User: The target is Arabidopsis thaliana Auxin-binding protein 1.

Target sequence: APCPINGLPIVRNISDLPQDNYGRPGLSHMTVAGSVLHGMKEVEIWLQTFAPGSETPIHRHSCEEVFVVLKGSGTLYLAETHGNFPGKPIEFPIFANSTIHIPINDAHQVKNTGHEDLQVLVIISRPPIKIFIYEDWFMPHTAARLKFPYYWDEQCIQESQKDEL

Starting minibinder: MTEGERLERIDELKLRMHDYIVEFKEAMRQFYKSKNRYYRAIAMDDAKRTIEEMKAVLAELQQLSDDGALLRKYEATIAAFEEEAKQ

Reply: The structures and the effects of each sequence change are computed predictions, not measurements.

User: Does V22I/Y39N/E53Q in the binder tend to improve or spoil binding?

Reply: It tends to spoil predicted binding, so the start remains the running best. Binder Tyr39 hydrogen-bonds to the target's Glu154 backbone and rests against Ile157, whereas the smaller Asn39 only grazes that region, and the pose shifts. Binder Ile22 and Gln53 keep their predecessors' partners, making position 39 a plausible but unproven cause.

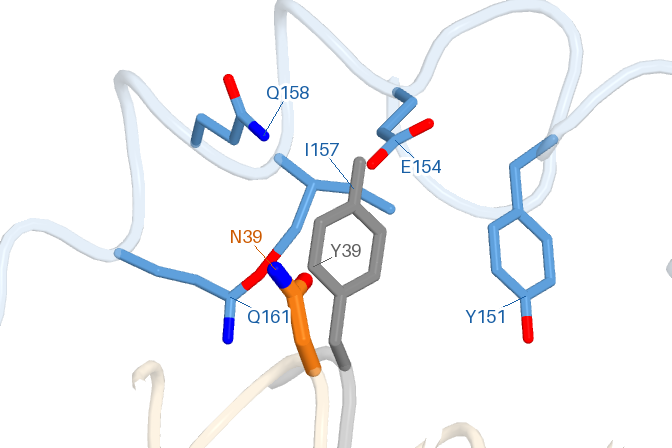
Y39N is shown with the old side chain gray, the new one orange, and target residues including Glu154 and Ile157 blue. Throughout, dashed lines are the polar contacts of just the one model drawn; the text follows the consensus of the predictions, so the two can differ.

User: Any binding penalty from E23F/Y39L?

Reply: None predicted, and no bonus either, so neither is kept. Binder Phe23 retains the contacts with target Lys130, Phe132 and Leu146 and adds Ser62. Binder Leu39 lies against target Glu154 and Ile157 without tyrosine's hydrogen bond. The pose shifts and early helix 1 loses contacts, so gains and losses may cancel.

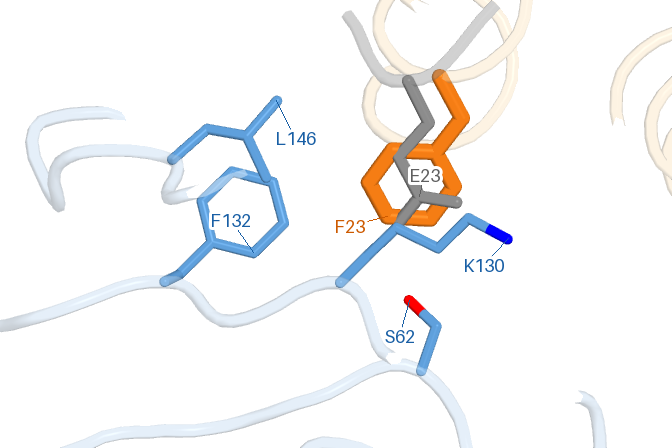
E23F is shown with target Ser62, Lys130, Phe132 and Leu146.

User: In which direction does L15T/R37A/Y38E push binding?

Reply: Sharply downward in the prediction. The shorter Thr15 hardly reaches target Arg60 and His141, which leucine covers. Binder Glu38 loses tyrosine's packing and backbone hydrogen bond at target Val36, and the pose shifts. Binder position 37 has no steady contact either way, so the other two substitutions are likelier causes.

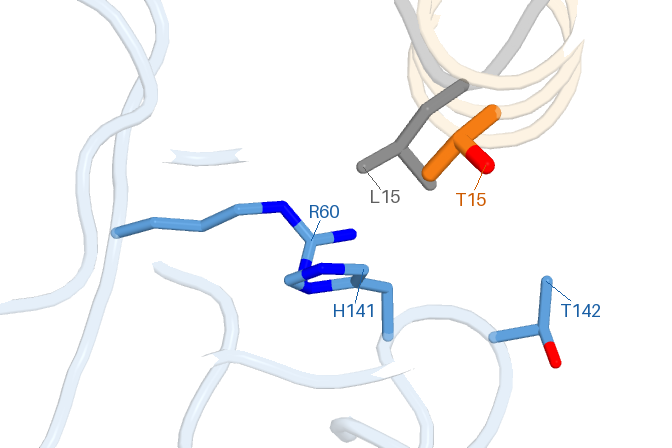
L15T is shown with target Arg60, His141 and Thr142.

User: Does E8H/E12R tend to help or harm binding?

Reply: It is predicted to help slightly, and this variant becomes the running best. Binder Glu12 hydrogen-bonds to target His82; the longer, positive Arg12 instead forms a salt bridge with target Asp106 and hydrogen bonds to the Thr81 and Ile104 backbones. Binder His8 both touches and hydrogen-bonds to target His82. Either substitution could contribute.

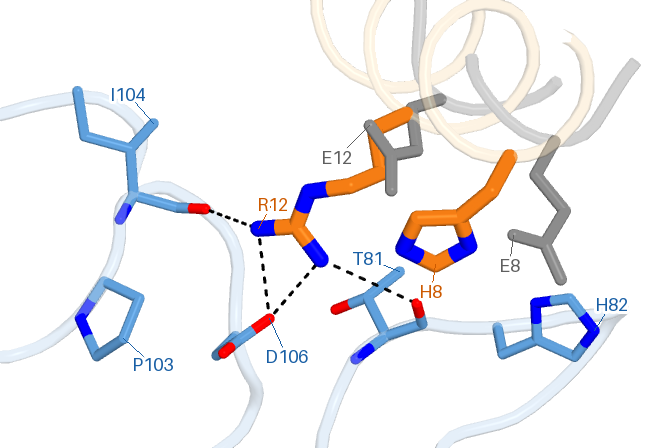
E8H/E12R is shown with target Thr81, His82, Ile104 and Asp106.

User: Is there a binding penalty from R12L/R49W?

Reply: Yes, a large predicted one. Binder Leu12 touches target Thr81 but cannot make arginine's hydrogen bonds or salt bridge. Binder Trp49 leans on target Arg126, giving up a salt bridge to Glu42 and a hydrogen bond to the Lys41 backbone. Hydrophobic contact seems a poor replacement for these charge pairs, though their separate costs are unknown.

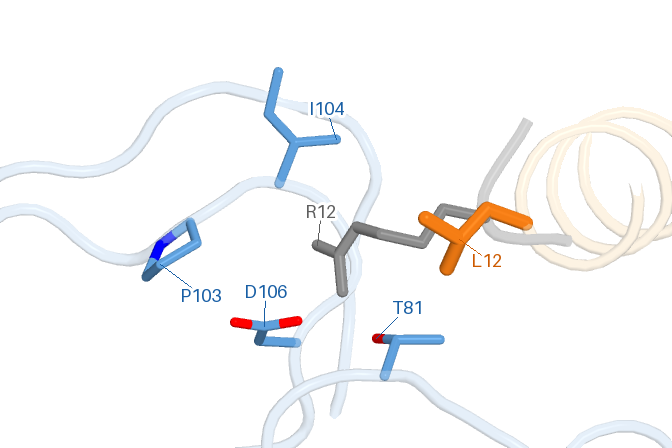
R12L is shown with target Thr81, Ile104 and Asp106.

User: Which way does V22F/E26M push binding?

Reply: Downward, as modelled. Binder Phe22 keeps target Phe132 but loses Leu146, while binder Met26 adds target Tyr150 to Leu146 and Phe148. The pose shifts, and binder Arg12 loses its hydrogen bonds to the target backbone. The ring may be too bulky for valine's place, displacing helix 1.

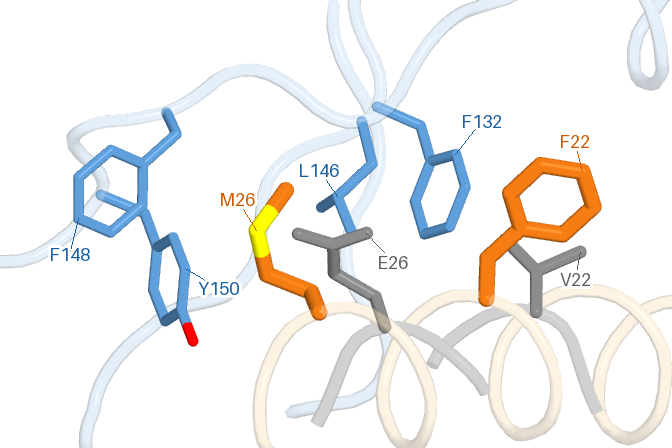
V22F/E26M is shown with target Phe132, Leu146, Phe148 and Tyr150.

User: Does H8E/R12E/Y20H tend to improve or spoil binding?

Reply: It tends to spoil computed binding. Both restored glutamates hydrogen-bond to target His82, but arginine's links to target Thr81, Ile104 and Asp106 disappear. Binder His20 also only brushes target Ser62, where tyrosine sits closely. This fits a preference for positive charge near target Asp106, without isolating it.

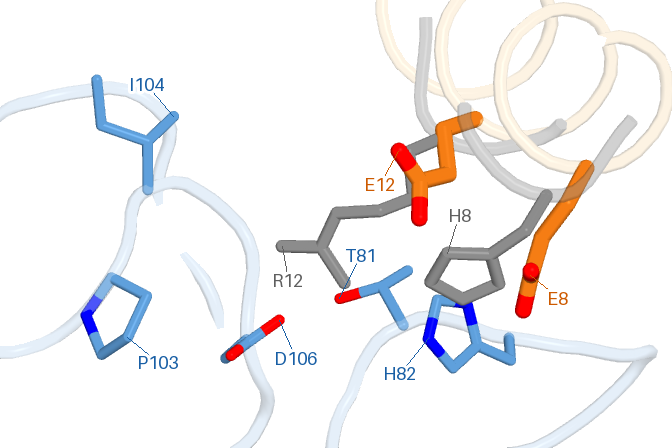
H8E/R12E is shown with target Thr81, His82, Ile104 and Asp106.

User: Any binding penalty from D19S/Y38R/A79K?

Reply: None; it's a slight predicted bonus, and all three enter the running best. Binder Tyr38 by now only skims target Ser35 and Val36, whereas Arg38 lies along Ile5 and Val36 and hydrogen-bonds to the Val36 backbone. Its reach may suit this patch. Binder Ser19 replaces a salt bridge to target Arg60 with a hydrogen bond and still touches Phe132. Binder Lys79 has no steady target contact.

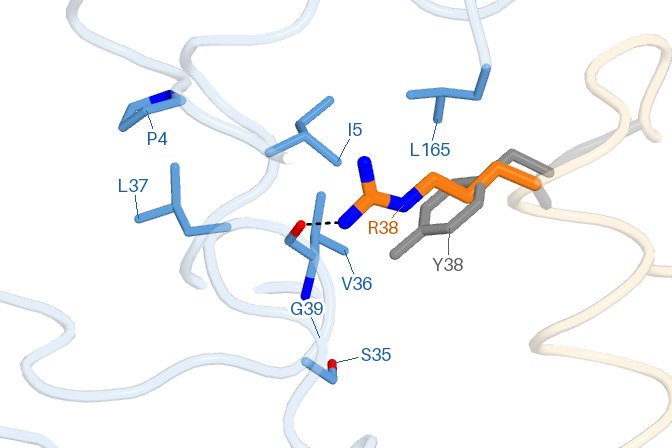
Y38R is shown with target Ile5, Ser35 and Val36.

User: In which direction does R16A/H18Y/D46S move binding?

Reply: Nowhere; predicted binding stays put, as does the running best. Binder Ala16 loses arginine's contact with target Ile104, while binder Tyr18 adds a hydrogen bond to the target's Thr142 backbone. Binder Ser46 exchanges a salt bridge with target Lys130 for hydrogen bonds to Lys130 and Tyr150. These trades may balance.

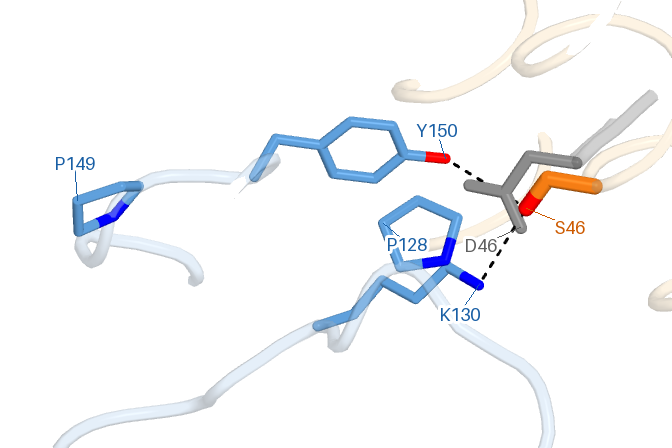
D46S is shown with target Pro128, Lys130 and Tyr150.

User: Does H18Y/Y39W tend to strengthen or weaken binding?

Reply: It seems to do neither in the prediction, so the pair is set aside. Binder Tyr39 now touches target Val36, whereas the larger Trp39 spreads across Pro149, Tyr151, Glu154 and Ile157. Binder Tyr18 again bonds to the target's Thr142 backbone. Binder Glu23 loses a salt bridge with target Arg126, which might offset the additions.

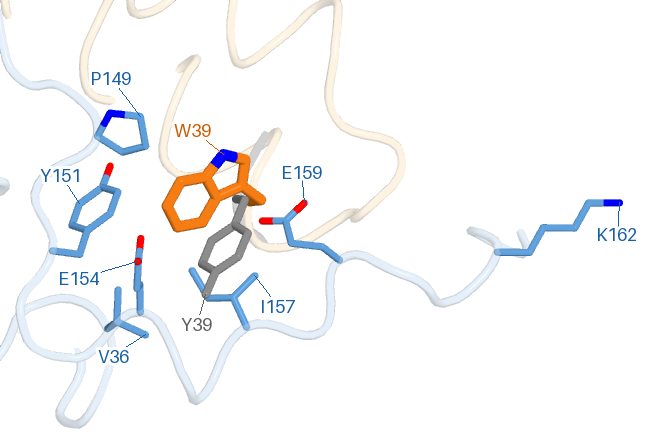
Y39W is shown with target Val36, Pro149, Tyr151, Glu154 and Ile157.

User: Does H8S/S19E/E23K carry a binding penalty?

Reply: Yes, a severe predicted one. The binder cannot be placed reliably, so only the old contacts offer clues. Binder His8 touches target His82, Ser19 bonds to target Arg60, and Glu23 sits by target Arg126 and Lys130. Lysine at 23 could be repelled there, and glutamate may crowd position 19.

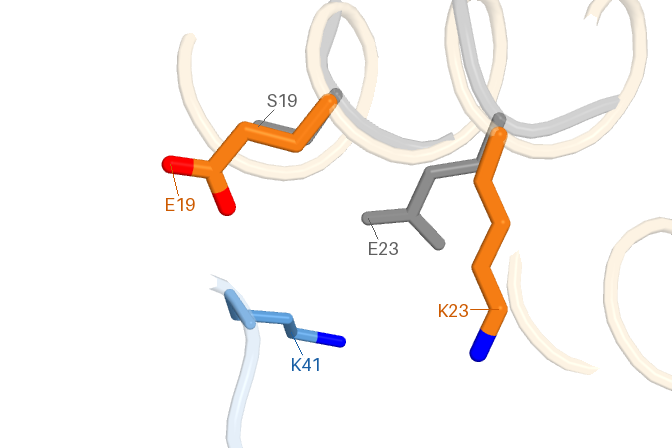
S19E/E23K is shown near target Lys41, with the old binder laid onto the new pose.

User: Which way does R16A/Y39W/D46S push binding?

Reply: Upward in the prediction, making this variant the running best. Binder Trp39 settles against target Pro128, Phe148, Pro149 and Ile157, a nonpolar patch suited to a broad ring. Binder Ser46 hydrogen-bonds to target Lys130, while Ala16 gives up target Ile104. Each substitution has already appeared in a neutral variant containing H18Y, so the gain may depend on combining them or on retaining binder His18.

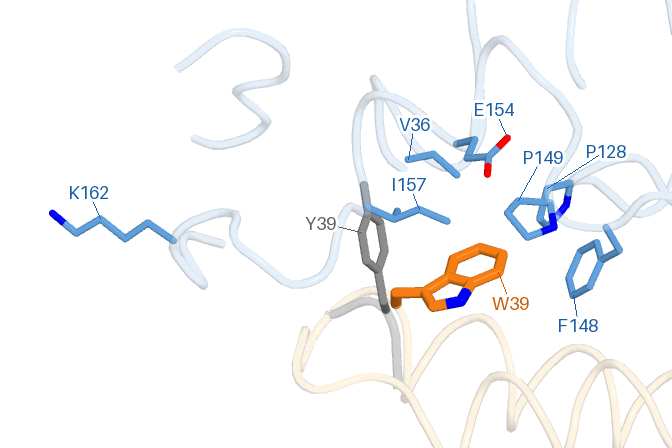
Y39W is shown with target Pro128, Phe148, Pro149 and Ile157.

User: Does S19T/Y20F/R37K tend to improve or spoil binding?

Reply: Neither, as modelled, and the running best stands. Binder Thr19 preserves serine's contacts with target Arg60 and Phe132. Binder Phe20 still meets target Ser62, suggesting that tyrosine's hydroxyl is dispensable. Binder Lys37 largely loses arginine's contact with target Leu165, at no evident net cost.

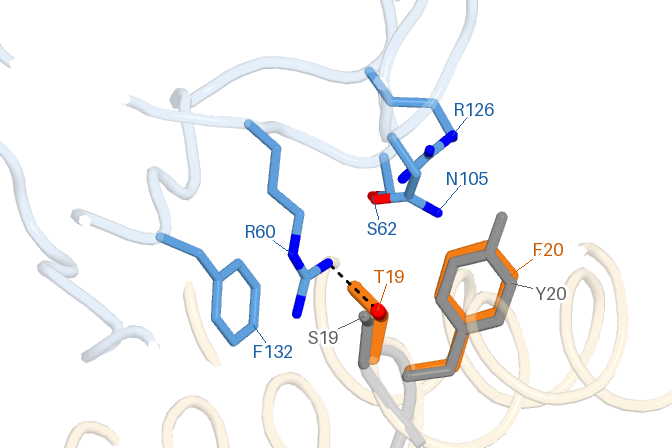
S19T/Y20F is shown with target Arg60, Ser62 and Phe132.

User: Any binding penalty from S19L/E23S/E53K?

Reply: Yes, a heavy one is predicted. With no trustworthy pose, the explanation is tentative. Binder Leu19 cannot supply serine's hydrogen bond to target Arg60, and Ser23 removes a negative charge beside target Lys130. Binder Lys53 puts a positive charge where glutamate meets target Arg126. All three could weaken the match to this basic surface.

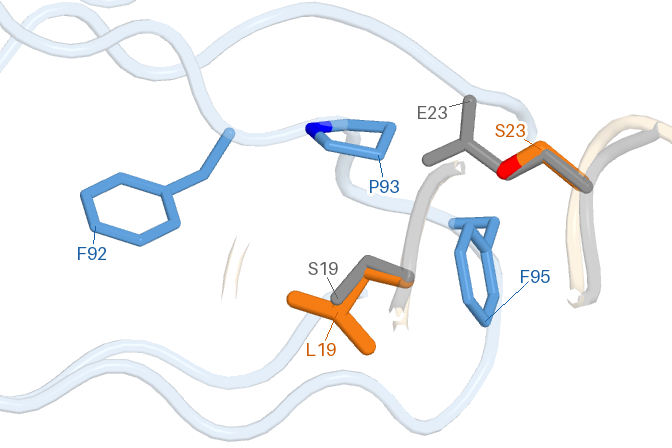
S19L/E23S is shown near target Phe92, Pro93 and Phe95, with the old binder laid onto the new pose.

User: In which direction does H18Y/Y20H/M54A push binding?

Reply: Nowhere; computed binding holds level, and nothing is carried forward. Binder Tyr18 gains its hydrogen bond to the target's Thr142 backbone, while binder His20 loosens the contact with target Ser62, perhaps an even exchange. Binder position 54 makes no steady target contact as either methionine or alanine.

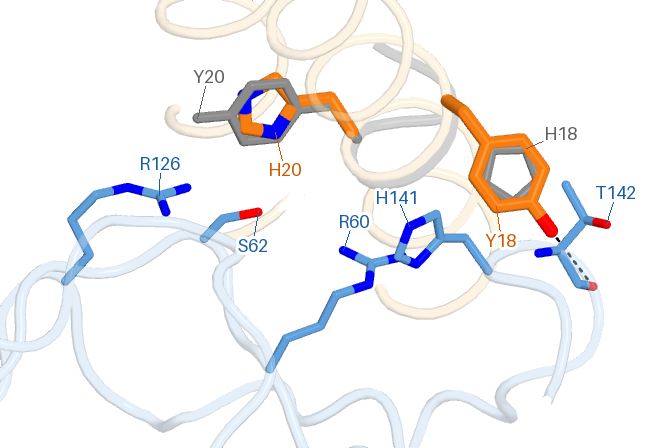
H18Y/Y20H is shown with target Ser62 and Thr142.

User: Does H8K/Y20H/K48R tend to help or harm binding?

Reply: It is expected to do neither, leaving the running best unchanged. Binder Lys8 trades contact with target His82 for a salt bridge to Glu80, suggesting that this position can use either partner. Binder His20 again scarcely reaches target Ser62, and position 48 has no lasting target contact before or after.

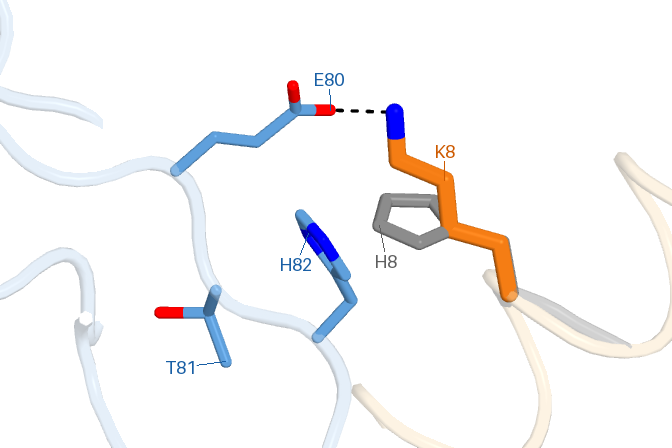
H8K is shown with target Glu80, Thr81 and His82.

User: Is there a binding penalty from S19Q/K33Y/R38L?

Reply: Yes, a predicted penalty. Binder Leu38 loses arginine's packing against target Ile5 and Val36 and its hydrogen bonds to the Ser35 and Val36 backbones, making just a backbone hydrogen bond with target Glu164. Binder Gln19 keeps target Arg60 and Phe132 and adds Asn105, while binder Tyr33 finds no steady partner. That points toward R38L without proving it.

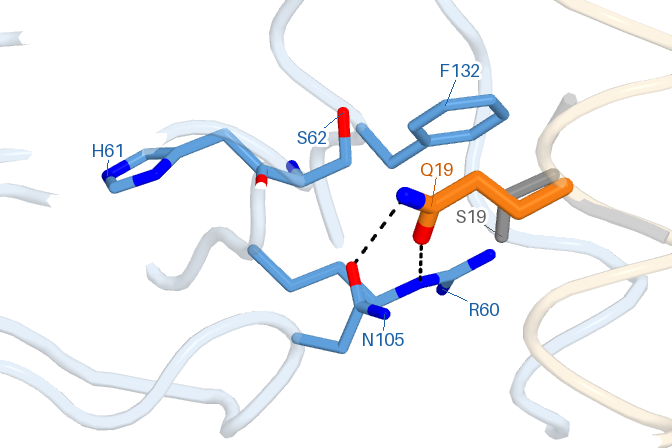
S19Q is shown with target Arg60, Asn105 and Phe132.

User: Which way does R12W/H18L/E26Y move binding?

Reply: Far downward, as modelled. Binder Trp12 rests on target Thr81 and Ile104 but loses the Asp106 salt bridge and the Ile104 backbone hydrogen bond. Binder Leu18 and Tyr26 keep their predecessors' partners, although binder Gln30 and Arg38 each lose a hydrogen bond. Losing Arg12 is a likely contributor, since every variant that removes it fares worse.

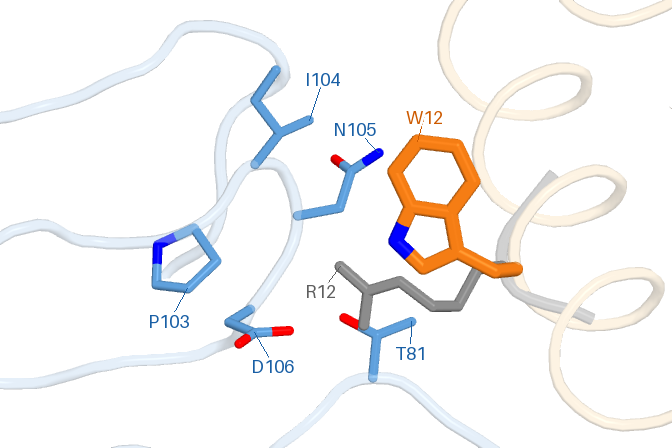
R12W is shown with target Thr81, Ile104 and Asp106.

User: Does H18Y/R37K/S46D tend to improve or spoil binding?

Reply: It tends to spoil predicted binding. Binder Asp46 regains target Pro128 and the Lys130 salt bridge, and binder Tyr18 bonds to the target's Thr142 backbone. However, binder Lys37 loses target Leu165, and binder Gln30 and Arg38 lose bonds to the target's Phe148 and Ser35 backbones. H18Y and R37K both occur in neutral variants, so suspicion falls on S46D, though its own contacts don't explain the decline.

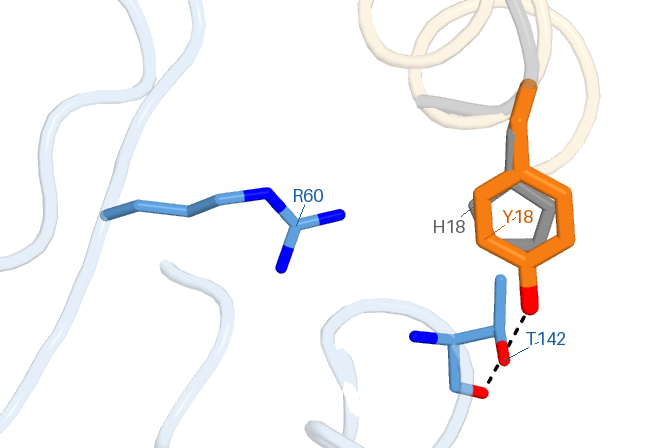
H18Y is shown with target Arg60 and Thr142.

User: Which design is best overall?

Reply: The variant carrying E8H/E12R/R16A/D19S/Y38R/Y39W/D46S/A79K, which ranks far above the start and has a confidently predicted interface.

Its sequence: MTEGERLHRIDRLKLAMHSYIVEFKEAMRQFYKSKNRRWRAIAMDSAKRTIEEMKAVLAELQQLSDDGALLRKYEATIKAFEEEAKQ

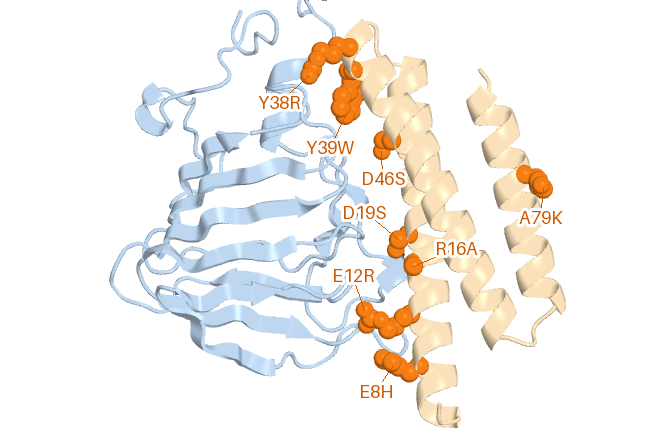
The whole final complex is shown with the target pale blue, the binder pale orange, and side chains that differ from the start as orange spheres.

User: What does this target want from a binder?

Reply: The predictions favor an interface carried by helices 1 and 2, though the substitutions come in groups, so each position's role is inferred.

On helix 1, the best-supported preference is binder Arg12, pairing with target Asp106 and the Ile104 backbone. The predictions also favor leucine at 15 against target Arg60 and His141, a small hydrogen-bonding residue at 19 for target Arg60, and compact valine at 22 against target Phe132 and Leu146. Glutamate at 23 suits the area around target Lys130, although one variant tolerates phenylalanine.

On helix 2, they favor Arg38 reaching the target's Ser35 and Val36 backbones, and Trp39 on the patch around target Phe148 and Pro149, in combination with binder Ser46 and helix 1's Ala16. The best design also retains Arg49 facing target Glu42 and Glu53 facing target Arg126. Binder positions 8, 18 and 20 appear more permissive.

The predictions disfavor variants that replace the arginines at 12, 38 or 49 with hydrophobic residues, enlarge position 22, or put lysine at 23 or 53 beside the target's basic residues. An added hydrogen bond or salt bridge does not by itself ensure better predicted binding.